Researcher: The target is an RlpA-like double-psi beta-barrel domain-containing protein from Hymenoscyphus, and the binder is a nanobody, numbered sequentially along its chain.

Target sequence: MQFPECILATLALSLPLASAFSGKATFYEPNGLGSCGQQLTADSGTVALSRSHDGNCGRTVRVNLNGRSVTAKVADACSGCVSDGIDLTKSKFLELGGNTGTASLSVSWDFV

Starting nanobody: EVQLVESGGGLVQPGGSLRLSCVGSGRISGFYILGWYRQAPGQEPEFLARINGFDDTKYADSVKGRFTISRDLAKSTVYLQMDYLKPEDTAVYYCNAFSGAYGENAWGQGTQVTVSS

In silico complex, binder last:
């Protein structure tokens, strides 16, 4: 049985490691229309990117911290993010190891 | 702030077609909701079509099946293909680019479309 068919490349998750972006990850709790045109909530499993990464609606990012990895769909713009900073919906930020008392996490991430 | 310029309007006979273009002077990215509206003299502005960052489209019932919105982000351009035009489609056509995150709600100056025999 190949593992997993739901992954497009079986264990290729570690490929261009040196090309990953580095930045601060914060969280937010959207409640309304996001910049890509989807209604969003804190549980949408999405990410907002800075203006430096605009035009990426619908792409998936993988965010890594301390051996944890989460994926999130790009669905919003983060006007307050600097360069490679990202703003995760609350559910994804918690999944990555943050909590509501955590101001930010230093992460690596890339498009997958 | 993005500036929008429409083109492609003109005089056309009933049943004819026109393609409108709207070019942004700045980058129109997938973080904008892009749309077309029209206004005939003495009428309120009418929503026609919009396209979002996922390429999802919505059309007003009055134009559904006759008008098609599309975009080319590499060219910072949004299009409105208008087929089977009727005299009732005579109006000034405006494109719109909206981003709540960037605080932008930009409108073009408009292009006249006249459908007359």

How does it sit?

Modeller: None of these nanobodies has been made or assayed, so every structure and outcome is a prediction. In CDR1, Phe31 lies against a target patch including Ser35, Cys36, Cys57 and Ala77, Ile33 meets target Gly37, and Arg27 and Ser29 reach target Asp54. In CDR2, Asn52, Gly53 and Phe54 gather around target Cys36. In CDR3, Ala101 and Tyr102 touch target Ala77, and Glu104 forms a salt bridge with target Arg51.

Researcher: What does Phe31Arg do in CDR1?

Modeller: The mutant ranks far worse than the start. Phenylalanine covers target Cys36, Leu49, Cys57, Val74 and Ala77, whereas the arginine version cannot be placed reliably. A flexible, charged side chain probably suits this largely nonpolar patch poorly, even with target Asp54 and Asp76 nearby.

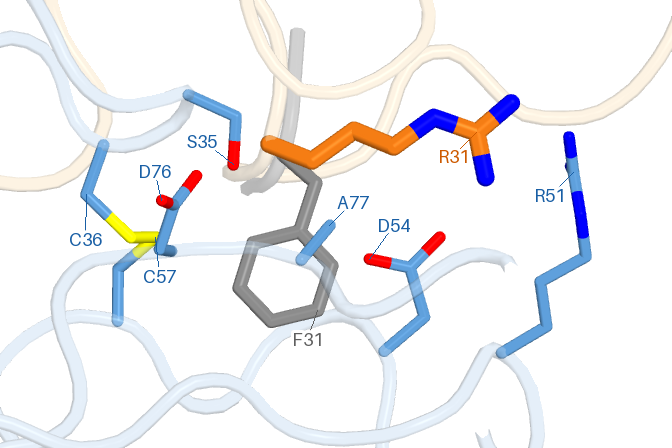
Phe31Arg, with the old side chain gray, the new one orange, and target residues including Cys36, Asp54 and Cys57 blue. Each close-up shows one of several predicted models, with close polar atoms joined by dashes; some don't hold up in repeat predictions, and the text doesn't count them.

Researcher: And Gly30Phe, next door?

Modeller: It also ranks far worse. Gly30 only grazes target Ser35, Cys36, Gly55 and Cys57, and the mutant has no dependable pose. There may be no room for a ring, or the loop may need glycine's flexibility.

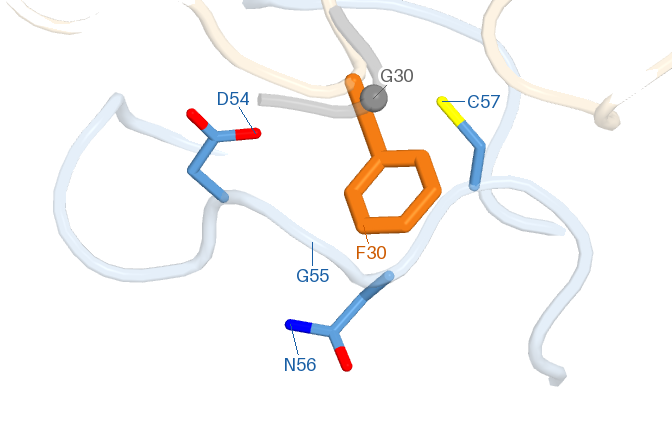
Gly30Phe beside target Asp54, Gly55, Asn56 and Cys57.

Researcher: How does Asn52Lys fare in CDR2?

Modeller: Far worse than the start. Asparagine rests against target Cys36 and Gly37. With lysine the binder's position is uncertain, so I can only infer that a longer, charged side chain fits badly there.

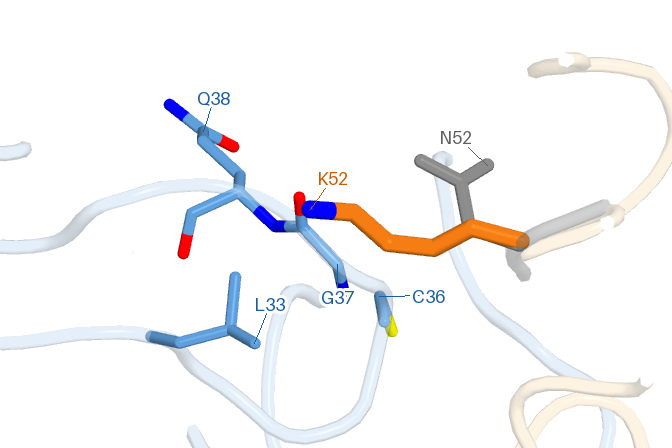
Asn52Lys laid onto the earlier design's pose, near target Cys36, Gly37 and Gln38.

Researcher: What about Phe98Leu in CDR3?

Modeller: The ranking is about the same. Neither side chain keeps a steady contact with the target, which may explain the tolerance. The start remains the best design so far.

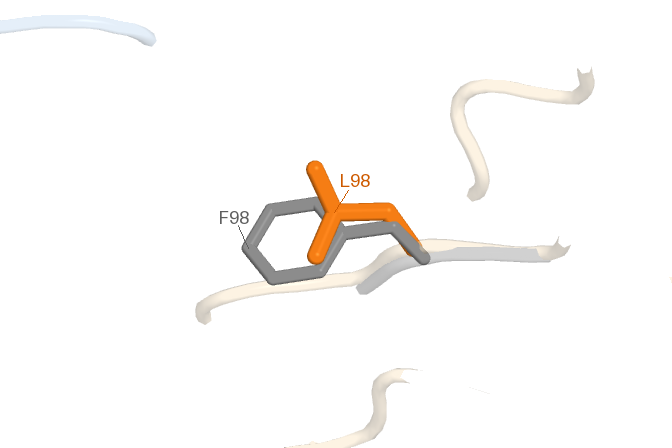
Phe98Leu, with no target residue close enough to be drawn.

Researcher: And Ala101Arg, in the same loop?

Modeller: This mutant ranks better and becomes the best design so far. Alanine touches only target Ala77. Arginine keeps that contact and reaches target Asp76, lying against it and forming a salt bridge. Its length and positive charge appear to engage an acidic group that alanine cannot use.

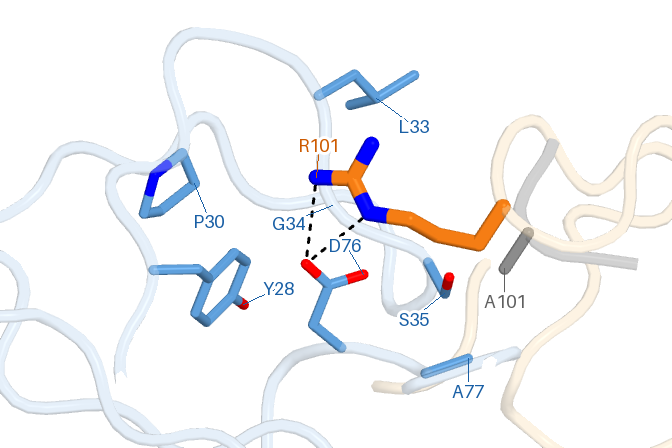
Ala101Arg with target residues including Tyr28, Asp76 and Ala77.

Researcher: On that design, what happens with Phe54Ile in CDR2 and Tyr102Phe in CDR3?

Modeller: Together they rank far worse. Phe54 spreads across target Cys36, Gln38, Cys57, Gly58, Lys73 and Ala75, while isoleucine retains only Cys57. Phe102 keeps tyrosine's contacts with target Arg51 and Ala77 and adds Ser79. Losing the broad ring at 54 looks the likelier cause, but the pair does not separate the two effects.

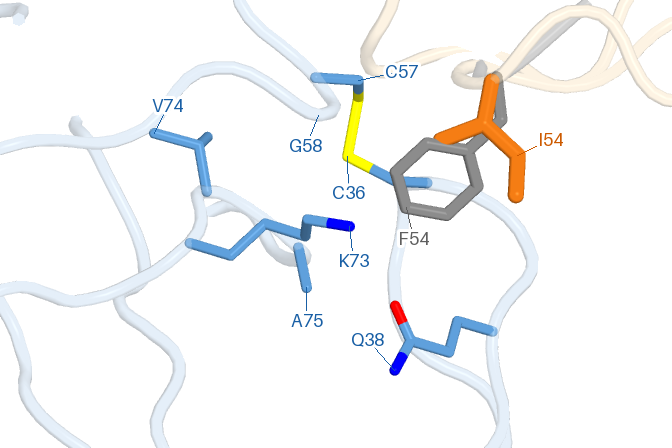
Phe54Ile with target residues including Cys36, Cys57 and Lys73.

Researcher: What about Asn52Lys combined with Tyr102Thr?

Modeller: That ranks far worse too. Asn52 meets target Cys36 and Gly37, and Tyr102 meets target Arg51 and Ala77, but the mutant gives no trustworthy arrangement to compare. Asn52Lys is damaging alone, so this says little about threonine at 102.

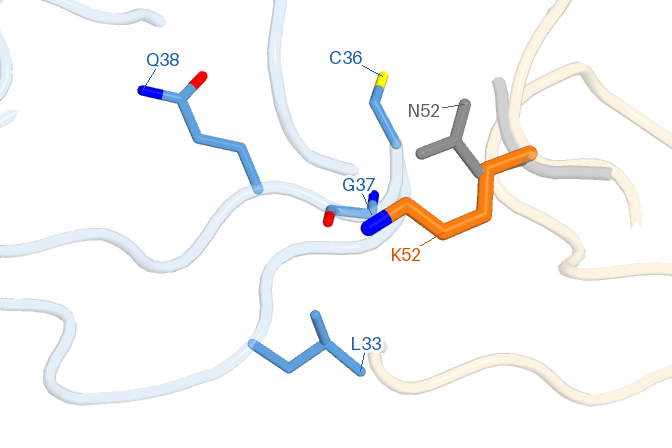
Asn52Lys overlaid on the earlier design's pose, beside target Leu33, Cys36 and Gly37.

Researcher: How do Ser99Asn and Gly103Lys do together in CDR3?

Modeller: They rank better, and both join Arg101 in the best design so far. Serine only brushes target Ser35, whereas asparagine's longer amide side chain hydrogen bonds to it. Position 103 has no steady target contact before or after. The new bond is a plausible reason, though lysine could influence the loop's shape, and neither replacement can take sole credit.

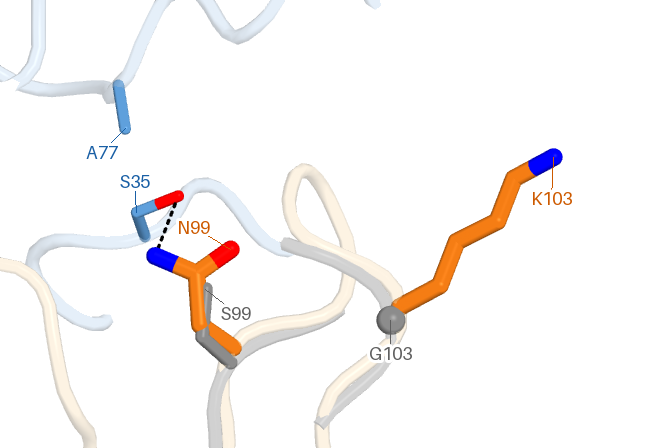
Ser99Asn and Gly103Lys with target Ser35 and Ala77.

Researcher: What does Phe54Pro do?

Modeller: It ranks far worse, and no reliable pose emerges. Proline is unlikely to cover the surface that phenylalanine spans between target Cys36, Cys57 and Lys73. It also restricts the backbone beside binder Gly53, which hydrogen bonds to the backbone of target Cys36. The isoleucine mutant likewise fits a need for a broad ring here.

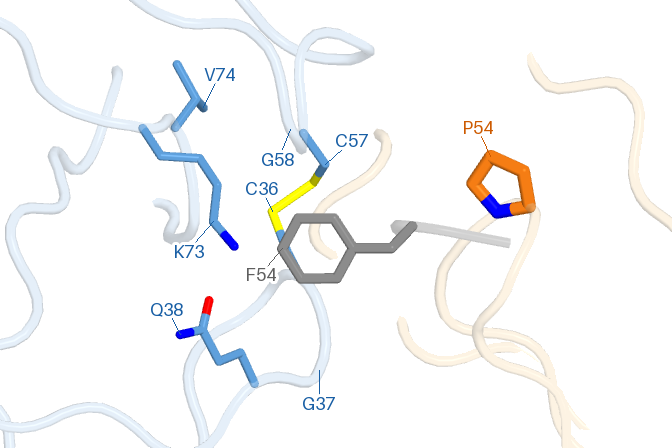
Phe54Pro laid onto the earlier design's pose, near target Cys36, Cys57 and Lys73.

Researcher: And Phe31Ser?

Modeller: Worse than the best design so far. Serine trades the ring's wide packing for hydrogen bonds to target Asp54 and the backbone of target Gly55. Binder Tyr102 gains a hydrogen bond to that aspartate, but Asn52 loses its packing against target Cys36 and Asn99 its bond to target Ser35. As with arginine, polar chemistry seems a poor substitute for the ring.

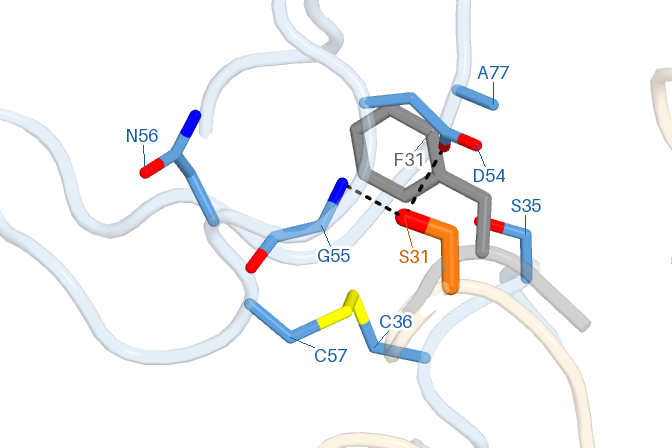
Phe31Ser with target residues including Cys36, Asp54 and Gly55.

Researcher: How about Ile33Asn, also in CDR1?

Modeller: This one ranks far worse. Isoleucine sits against target Leu33 and Gly37, while asparagine merely skims them and target Gly34 and Ser35. The amide apparently gives up a nonpolar contact without finding a hydrogen bond in return.

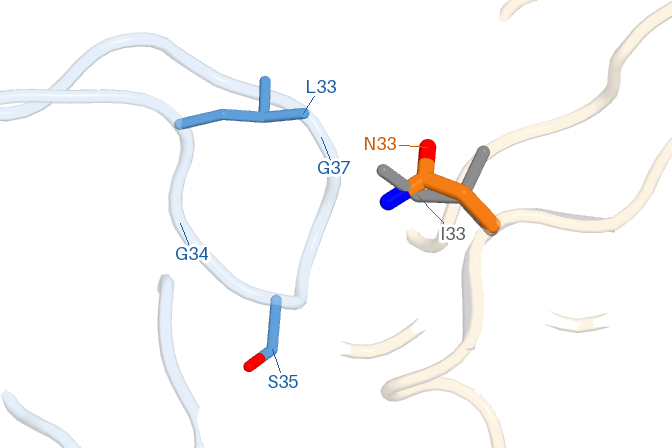
Ile33Asn beside target Leu33, Gly34, Ser35 and Gly37.

Researcher: And its neighbour, Tyr32Thr?

Modeller: It ranks about level, so tyrosine stays. Tyr32 only brushes target Ser35 and Arg51, and threonine brushes just Ser35. Binder Ser29 swaps packing for a hydrogen bond to target Asp54, the Gly30 backbone bonds there too, and Phe31 loses target Leu49. The ring at 32 seems to contribute little.

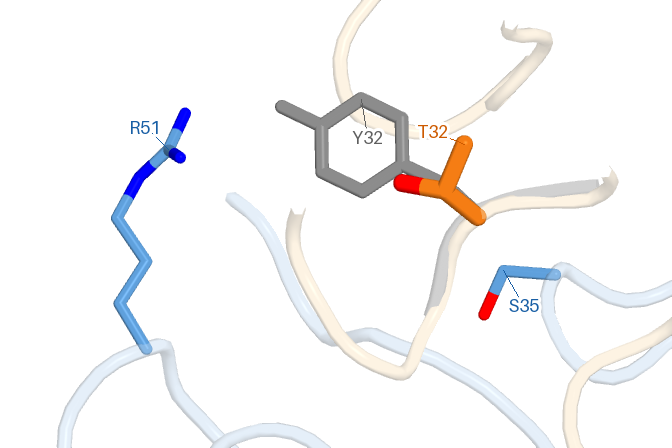
Tyr32Thr with target Ser35 and Arg51.

Researcher: What comes of Ser29Leu in that loop?

Modeller: The mutant ranks better and is now the best design so far. Serine lies against target Asp54, yet leucine hardly touches it. Instead, the binder's Gly30 backbone hydrogen bonds to that aspartate, and Ile28 and Phe31 gain packing against target Arg51. Phe31 loses target Val74, and Asn52 eases away from target Cys36 and Gly37. Leucine's own contacts do not explain the gain, which may come from the loop settling differently.

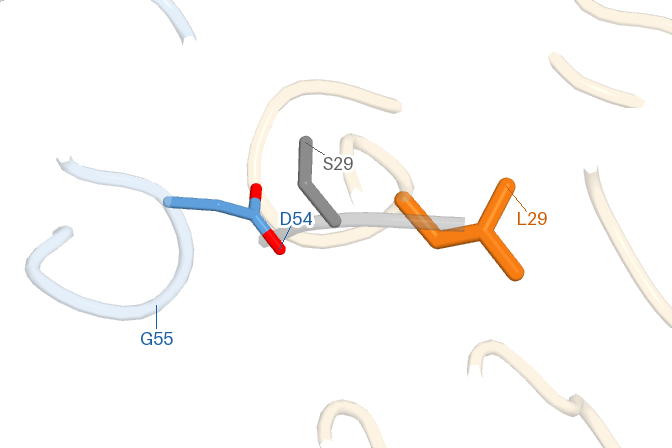
Ser29Leu near target Asp54 and Gly55.

Researcher: What about Glu104Gln in CDR3?

Modeller: The ranking hardly moves, and glutamate is retained. Its starting salt bridge with target Arg51 is already absent in the best design so far, and glutamine makes no steady contact either. The charge appears dispensable in this setting.

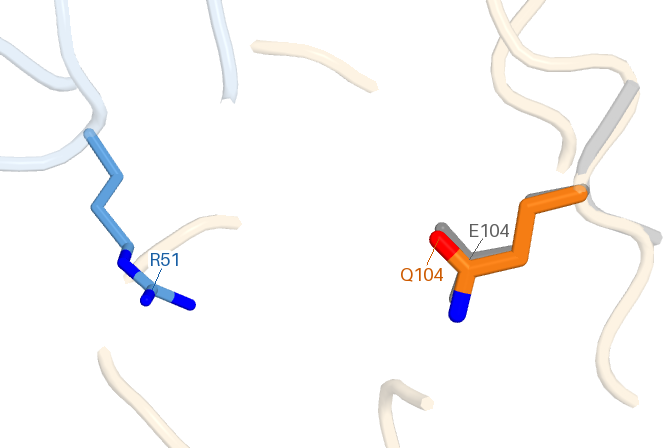
Glu104Gln with target Arg51.

Researcher: And Asn52Ser with Gly53Lys in CDR2?

Modeller: The pair ranks far worse. Beforehand, Asn52 only grazes target Cys36 and Gly37, while Gly53 makes its backbone hydrogen bond to that cysteine. The mutant cannot be positioned with confidence. A side chain at 53 may obstruct the close approach of the backbones, though serine at 52 could share the blame.

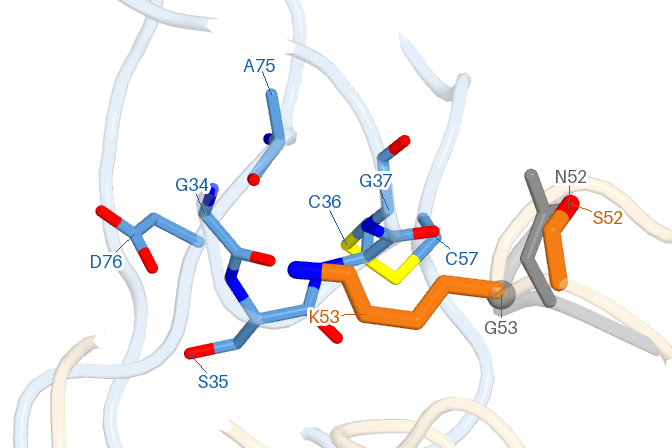
Gly53Lys and Asn52Ser laid onto the earlier design's pose, near target Ser35, Cys36 and Gly37.

Researcher: How does Ile28Pro fare in CDR1?

Modeller: It ranks about the same and is not carried forward. Isoleucine rests on target Arg51, whereas proline rests on target Asp54. Binder Arg27 comes against target Arg51, bringing like charges together. Phe31 exchanges target His53 and Asp54 for Val74, and Tyr102 loses a hydrogen bond to target Ser79. The contacts shift with no clear net effect.

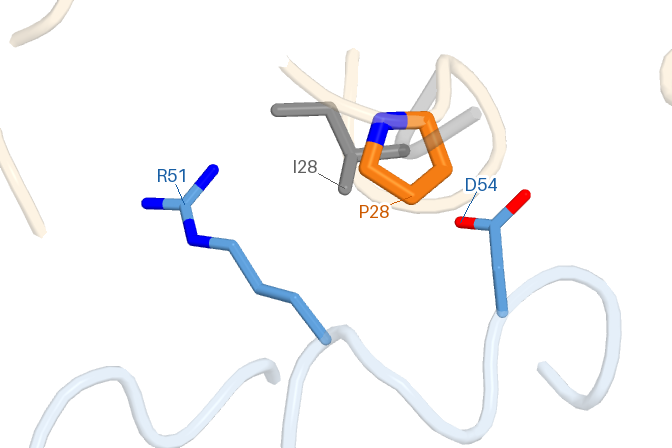
Ile28Pro beside target Arg51 and Asp54.

Researcher: What does Phe98Glu do in CDR3?

Modeller: It leaves the ranking essentially unchanged, so phenylalanine stays. Phe98 now touches target Leu33. Glutamate has no steady target contact, while binder Tyr102 gains one with target Cys78. Together with the leucine mutant, this suggests that position 98 matters little to the interface.

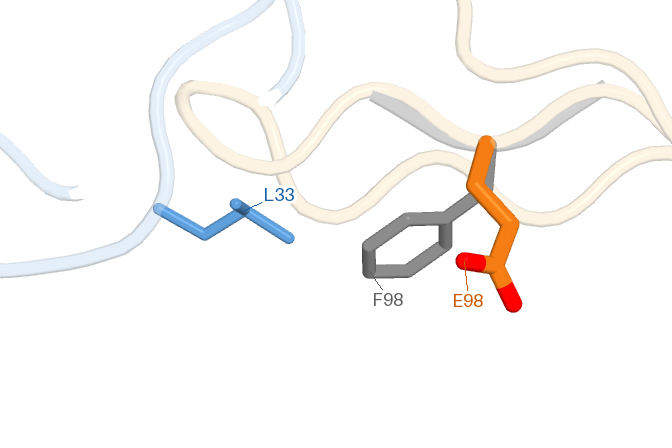
Phe98Glu with target Leu33.

Researcher: Which design is best overall?

Modeller: The one carrying Ser29Leu, Ser99Asn, Ala101Arg and Gly103Lys. It ranks far better than the start, and its interface is predicted with confidence.

Its sequence: EVQLVESGGGLVQPGGSLRLSCVGSGRILGFYILGWYRQAPGQEPEFLARINGFDDTKYADSVKGRFTISRDLAKSTVYLQMDYLKPEDTAVYYCNAFNGRYKENAWGQGTQVTVSS

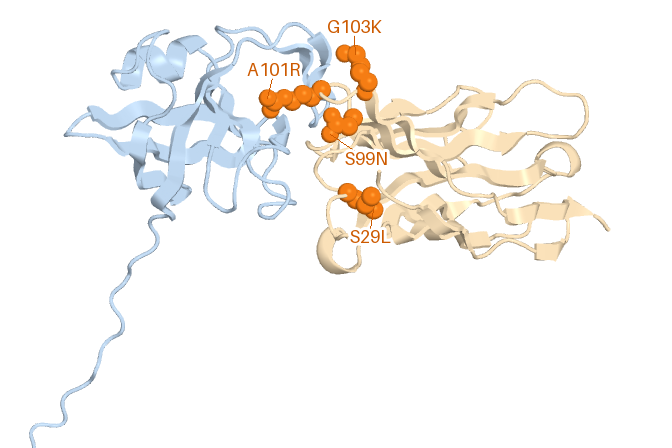
The whole final complex, with the target pale blue, the binder pale orange, and side chains that differ from the start as orange spheres.

Researcher: What does this target want from a binder?

Modeller: The predictions favor broad aromatic rings at binder positions 31 and 54, both against target Cys36 and Cys57, and a nonpolar side chain at 33 against target Leu33 and Gly37. They favor glycine at 30 and probably at 53, where the backbone hydrogen bonds to target Asp54 and Cys36 respectively. Leucine at 29 seems to help indirectly.

In CDR3 they favor arginine at 101. In the final model it lies against target Tyr28 and Asp76 and hydrogen bonds to the backbone of target Leu33 and Ala77, with its salt bridge now to target Asp87. Asn99 bonds to target Ser35, though its benefit is seen only alongside Lys103. Tyr102 bonds to target Ala77 and Ser79, but no mutant isolates its value.

Positions 28, 32, 98 and 104 tolerate the replacements tried, without gain. The predictions argue against polar or charged replacements at 31, a polar one at 33, losing the ring at 54, lysine at 52, and bulk at 30 or, less certainly, 53.